Client: The target is adenylyl-sulfate kinase from Albitalea terrae: MPGNHQSGQKNHEPGVPTADTVWMTGLSGAGKSTLADVLARMLRREGRPCIVLDGDAVREGLSRGLGFSDADRLENMRRVAEVARLANDSGVIAIVALISPLEEGRRLARRIVGTQRFIEVHVSTPIEICARRDPKGLYAGAHAGKVTAFTGVSSAYEVPASPDLRVDTSVLSAQECAMQMRERLQPWLG

The starting minibinder is: SRRRERNRGKTKEEQERDLKEDFKYFSKVIKMMYKEGEINKKHFKKMMKALKKEFINEMKEVRA

Predicted complex (target, then binder):
Amino acid sequence: MPGNHQSGQKNHEPGVPTADTVWMTGLSGAGKSTLADVLARMLRREGRPCIVLDGDAVREGLSRGLGFSDADRLENMRRVAEVARLANDSGVIAIVALISPLEEGRRLARRIVGTQRFIEVHVSTPIEICARRDPKGLYAGAHAGKVTAFTGVSSAYEVPASPDLRVDTSVLSAQECAMQMRERLQPWLG
Amino acid sequence: SRRRERNRGKTKEEQERDLKEDFKYFSKVIKMMYKEGEINKKHFKKMMKALKKEFINEMKEVRA
């Protein structure tokens, strides 16, 4: 049943959005980086300062030296959350695009950024579609045994129980998903 | 409180090492964001100032 995900149980008053950080979680190939880019362009067009903390860029800079153990994944999520918090404290929106497979790590990230400033967005695109897209060849590499500890194939992804927003990129356009995420950010006056 | 959980079971020396590593890595990220045009000079200065202030305060707390 594509696209009918029950997301966005109202965890806060709909008319008073407060978030400064959009934390996207989901499988490789779910569309997180595309959504991050669309949202960032949307915000910058409005004159809103923002940064994108994308998994590939984060691994090459911020998370250098970390592997893929659970401890390393938790430390990666901590480092990204700390940068997001610093950005938020300075009036900069943080857009995070990480698989972030561990619920413990997402809870830690929310605690670091602050519950009122943080929305968890589950990009829930089904694994079959993610694997068919395979934009980085990672699913093919994992099935051939060349990639170990690949989330969703050889290691678990812990589905968020109560994300603030759930979007499926096989059902909604990137623009529609970005608009839903934008609606959760605190109002912008300039 | 966010630092309290991280520090649980760690020696003062480990806590100092963690703080120094964080300061080094976060400084690099903020400088890269500025160099690449993601943030302007105003926000770069704000973020660097906040990072430095936090590092100094947290180091004092660990050493106390």

Consultant: Every structure and binding outcome here comes from prediction, not measurement.

Client: In the first round, is binding lower or higher after the binder mutation M33F?

Consultant: Higher, by prediction, so this becomes the parent sequence. Met33, in the binder's second helix, rests against the target's Ile51 and Leu53. Phe33 keeps both and also reaches Val52. The broad, rigid ring probably covers this hydrophobic strand better than flexible methionine.

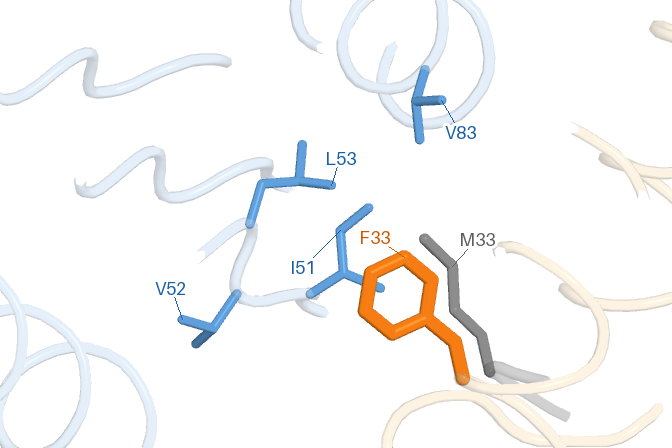
M33F beside target Ile51, Val52, Leu53 and Val83, with the old side chain gray, the new one orange and target residues blue. Here and below, any dashes link polar atoms that lie close in one sampled model; the description keeps to bonds found in a majority of the models.

Client: Does F26N/I39W/K46Y do anything to binding at all?

Consultant: Yes, it greatly weakens predicted binding, and no reliable pose emerges. In the parent sequence, Phe26 nestles among the target's Leu62, Arg79, Glu82 and Val83. Small, polar asparagine would probably fill that site poorly, but the bulky rings added at binder positions 39 and 46 may share the blame.

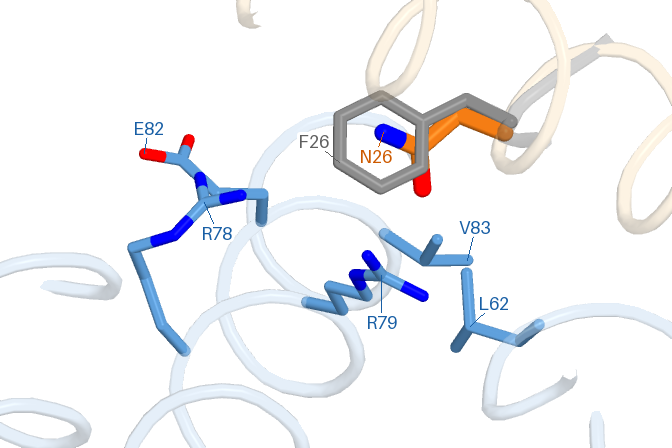
F26N overlaid on the parent's pose, with target Leu62, Arg78, Arg79, Glu82 and Val83.

Client: Summarise the binding consequence of K46L.

Consultant: Essentially unaltered binding is predicted, so Lys46 stays. From the binder's third helix it leans against target Ser90, which leucine only grazes. That side-chain contact seems to contribute little.

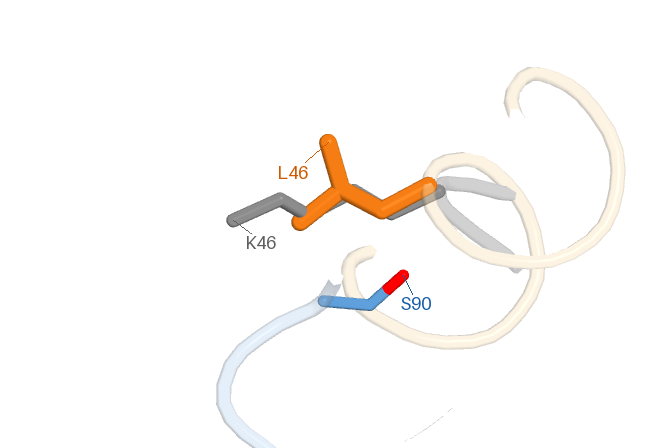
K46L beside target Ser90.

Client: Estimate whether R6E/F26Y/F33W improves, impairs or maintains binding.

Consultant: It likely impairs it severely, and the prediction gives no trustworthy pose. Replacing binder Arg6 with glutamate ought to ease repulsion from target Arg78. However, Tyr26 adds a hydroxyl and Trp33 a larger ring where the binder makes hydrophobic contacts. Crowding is plausible, though the three effects cannot be separated.

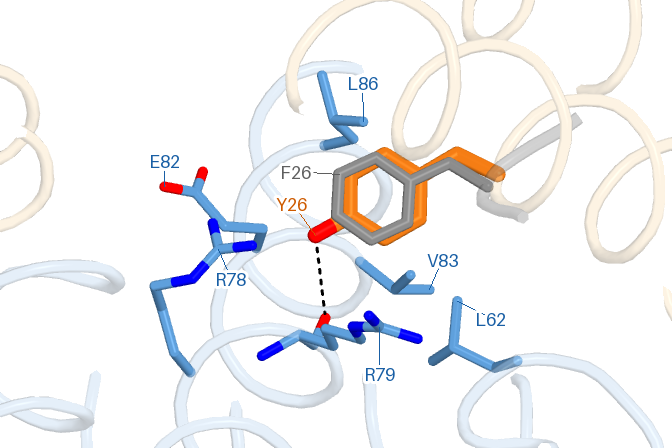
F26Y among target Leu62, Arg78, Arg79, Glu82, Val83 and Leu86.

Client: Is binding lower or higher after D22E/F26H/H43I?

Consultant: Far lower in the prediction, with no dependable placement of the binder. In the parent sequence, Asp22 forms a salt bridge with target Arg78, and His43 touches target Pro49 and Val92. Either contact could suffer. Still, every large loss so far replaces binder Phe26, which suggests that its site prefers a nonpolar ring.

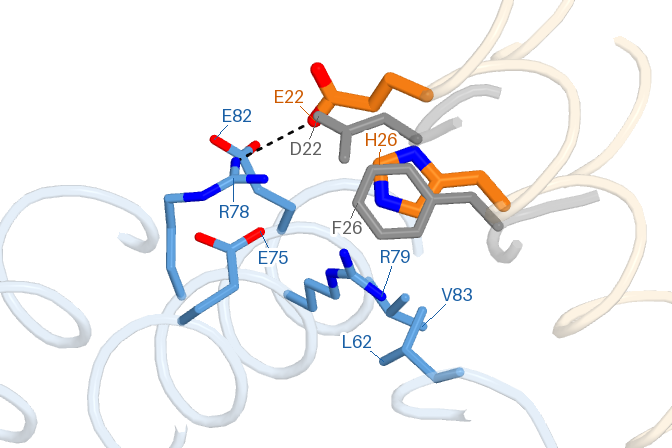
F26H and D22E with target Leu62, Glu75, Arg78, Arg79, Glu82 and Val83.

Client: Does E21R/H43Y/E54T do anything to binding?

Consultant: Yes, it strengthens predicted binding, and all three mutations join the parent sequence. Binder Glu21 has no stable partner, whereas Arg21 forms a salt bridge with target Glu75, despite nearby Arg78 and Arg79. Binder Tyr43 keeps histidine's contacts with target Pro49 and Val92.

Binder Thr54 trades a salt bridge to target Arg85 for a hydrogen bond, and removes a negative charge near target Asp89. A backbone hydrogen bond also appears between binder Lys46 and target Ser90. Better charge matching may help, but no single mutation can take the credit.

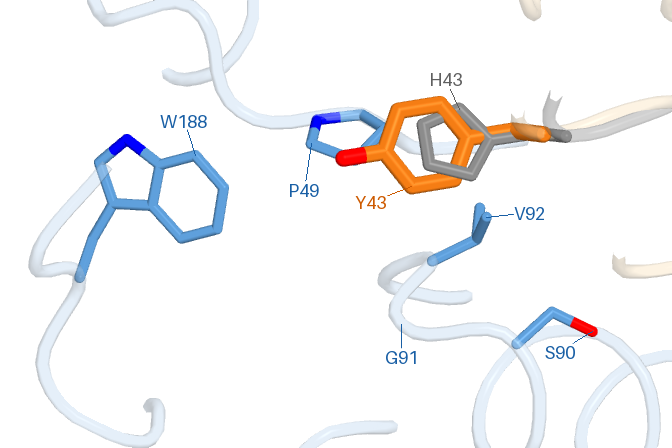
H43Y with target Pro49, Ser90, Gly91, Val92 and Trp188.

Client: Sum up what E5R/I39H/L51I means for binding.

Consultant: Greatly reduced binding is predicted, in a different pose. Binder Glu5 pairs with target Arg111, while Arg5 finds no lasting partner, plausibly through repulsion. In the binder's loop, His39 loses isoleucine's faint contacts, and binder position 51 shifts from target Leu86 to Ser90. These differences could be either causes or consequences of the new pose.

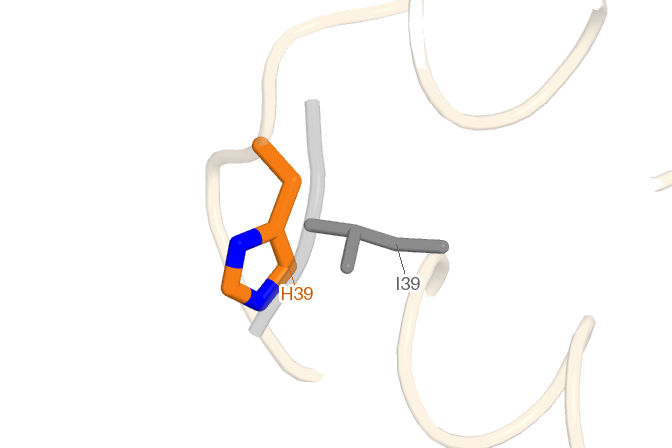
I39H with the parent binder overlaid on the new pose, and no target residue close enough to draw.

Client: Would R2Y/R6I/L51M improve, impair or maintain binding?

Consultant: It is expected to maintain it, and the parent sequence stays. Binder Tyr2 replaces arginine's salt bridge to target Glu82 with hydrogen bonds to Glu82 and Arg78, and lies against Leu108, Arg111 and Ile112. Binder Ile6 and Met51 keep their predecessors' partners. Elsewhere, binder Met47 exchanges target Leu86 for Val92, and binder Thr54 loses its hydrogen bond, so gains and losses may cancel.

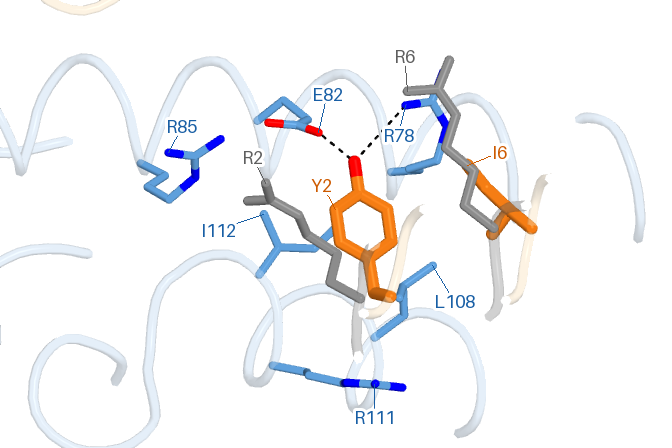
R2Y and R6I with target Arg78, Glu82, Arg85, Leu108, Arg111 and Ile112.

Client: Is binding lower or higher after R6I alone?

Consultant: Neither; the prediction is essentially the same. Isoleucine, in the binder's first helix, still touches target Arg78 and removes the positive charge beside it. That repulsion apparently costs little, and binder Arg6 remains.

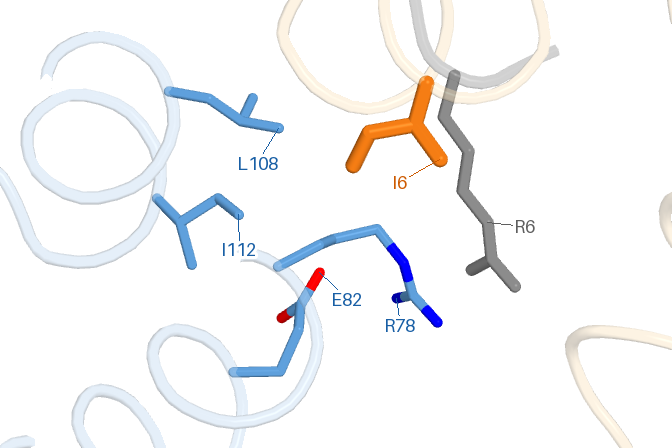
R6I with target Arg78, Glu82, Leu108 and Ile112.

Client: Does D22E/Y43Q/M47F affect binding at all?

Consultant: Yes, it sharply weakens modelled binding, leaving no credible pose. Binder Met47 sits against target Leu86 and Ala87, where a rigid ring may not fit. Gln43 removes the binder's aromatic surface beside target Pro49 and Val92, and Glu22 lengthens the side chain that pairs with target Arg78. Any of these could contribute.

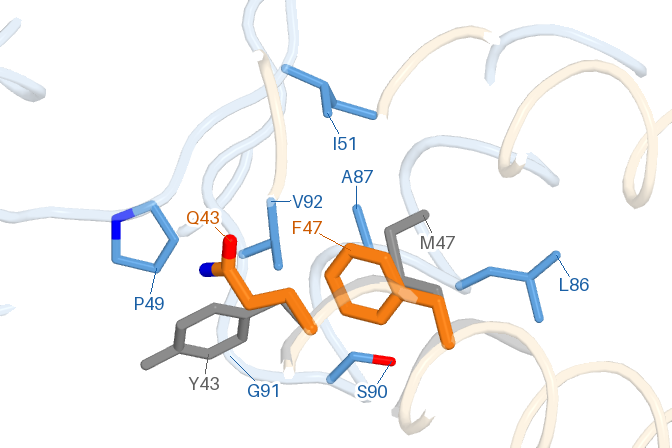
M47F and Y43Q overlaid on the parent's pose, with target residues including Pro49, Leu86, Ala87 and Val92.

Client: Summarise the consequence of F33L/E38L/A50G.

Consultant: Much reduced binding is predicted. Binder Leu33 only brushes target Ile51, where phenylalanine covers Ile51 and Leu53. Binder Leu38 loses glutamate's salt bridge to target Arg44 and its hydrogen bond to the Val52 backbone. Gly50 may also loosen the binder's third helix. Poorer coverage of the strand is a reasonable explanation, but this round does not isolate it.

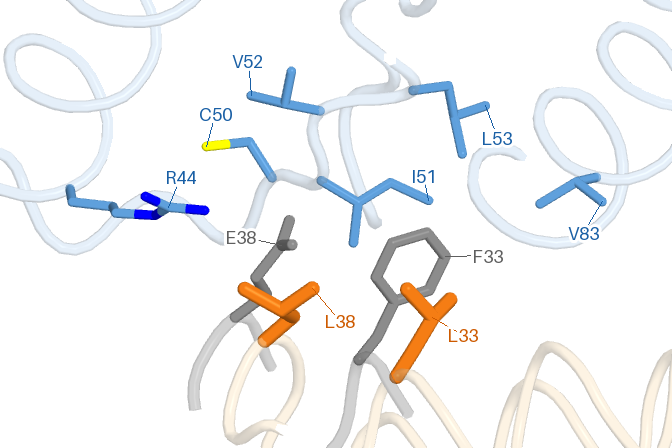
E38L and F33L with target Arg44, Cys50, Ile51, Val52, Leu53 and Val83.

Client: Estimate whether K49R improves, impairs or maintains binding.

Consultant: It likely maintains it, according to the prediction. Neither side chain engages the target consistently from this spot in the binder's third helix, and the charge is unchanged. Lys49 stays.

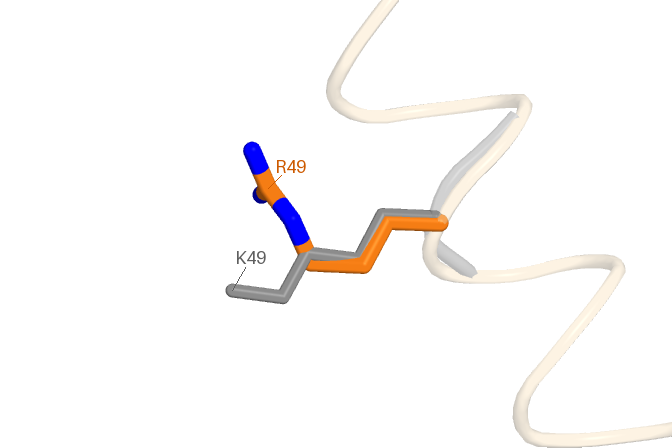
K49R, with no target residue near enough to show.

Client: Is binding lower or higher after R2E?

Consultant: Neither; computed binding is about the same, so Arg2 is kept. Binder Arg2 pairs with target Glu82, whereas Glu2 pairs with target Arg111, and both touch Ile112. This patch offers a partner for either charge, which may explain the tolerance.

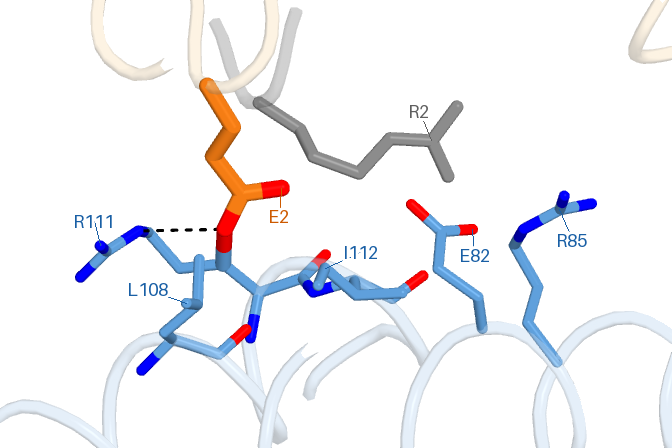
R2E with target Glu82, Arg85, Leu108, Arg111 and Ile112.

Client: Does E38I do anything to binding?

Consultant: Not really, it is predicted to be neutral, and Glu38 stays. This binder loop residue gives up its bonds to target Arg44 and Val52 but settles against target Ile51, perhaps an even trade. That hints that losing Glu38 does not by itself explain the drop with F33L/E38L/A50G.

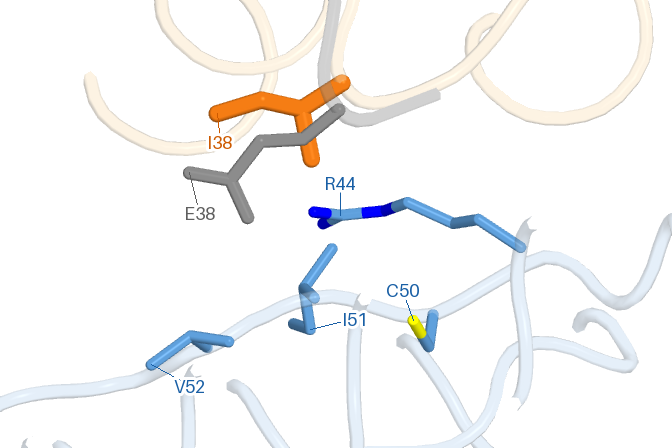
E38I with target Arg44, Cys50, Ile51 and Val52.

Client: Summarise the binding consequence of E5L/F33L/M47E.

Consultant: Severely reduced binding is predicted, without a reliable pose. On the binder, Leu5 cannot form the salt bridge to target Arg111, Leu33 lacks the ring that covers the strand, and Glu47 would put a charge against the target's nonpolar Leu86 and Ala87. Each is a plausible cause.

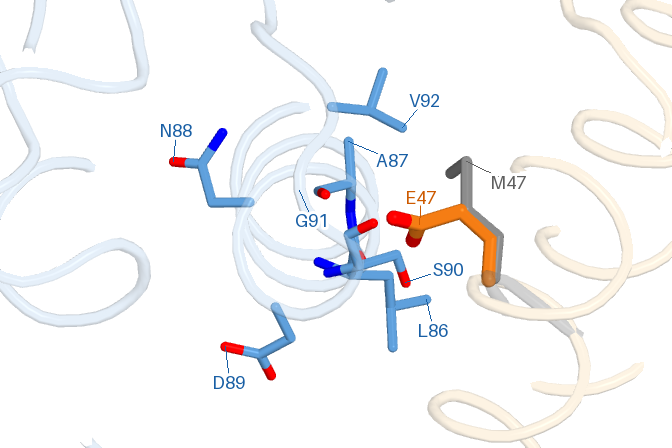
M47E overlaid on the parent's pose, with target residues Leu86 through Val92.

Client: Which design is best overall?

Consultant: The one carrying E21R/M33F/H43Y/E54T, which has a confidently modelled interface and is predicted to bind far better than the start: SRRRERNRGKTKEEQERDLKRDFKYFSKVIKMFYKEGEINKKYFKKMMKALKKTFINEMKEVRA

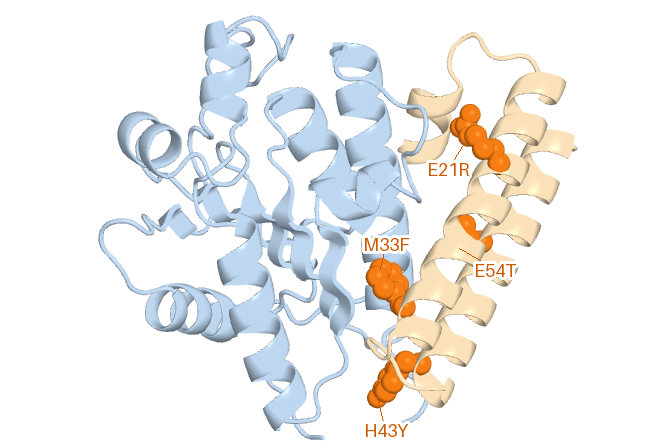
The final complex, with the target pale blue, the binder pale orange and the side chains that differ from the start as orange spheres.

Client: So what does this target want from a binder?

Consultant: The predictions favor a hydrophobic core. The best evidence is for binder Phe33, over target Ile51 and Leu53. Beside it, binder Phe26 sits among target Leu62, Val83 and Leu86, flexible Met47 meets target Leu86 and Ala87, and aromatic Tyr43 covers target Pro49 and Val92.

Around that core, they favor polar partners: binder Glu5, Arg21, Asp22 and Thr54 facing target Arg111, Glu75, Arg78 and Arg85, respectively. Binder positions 2, 6, 38, 46 and 49 each tolerate the single mutation tried, without gain.

They argue against more polar residues at binder position 26, leucine or tryptophan at 33, a ring or negative charge at 47, and removing Glu5. Those warnings all come from combined mutations, so each remains an inference.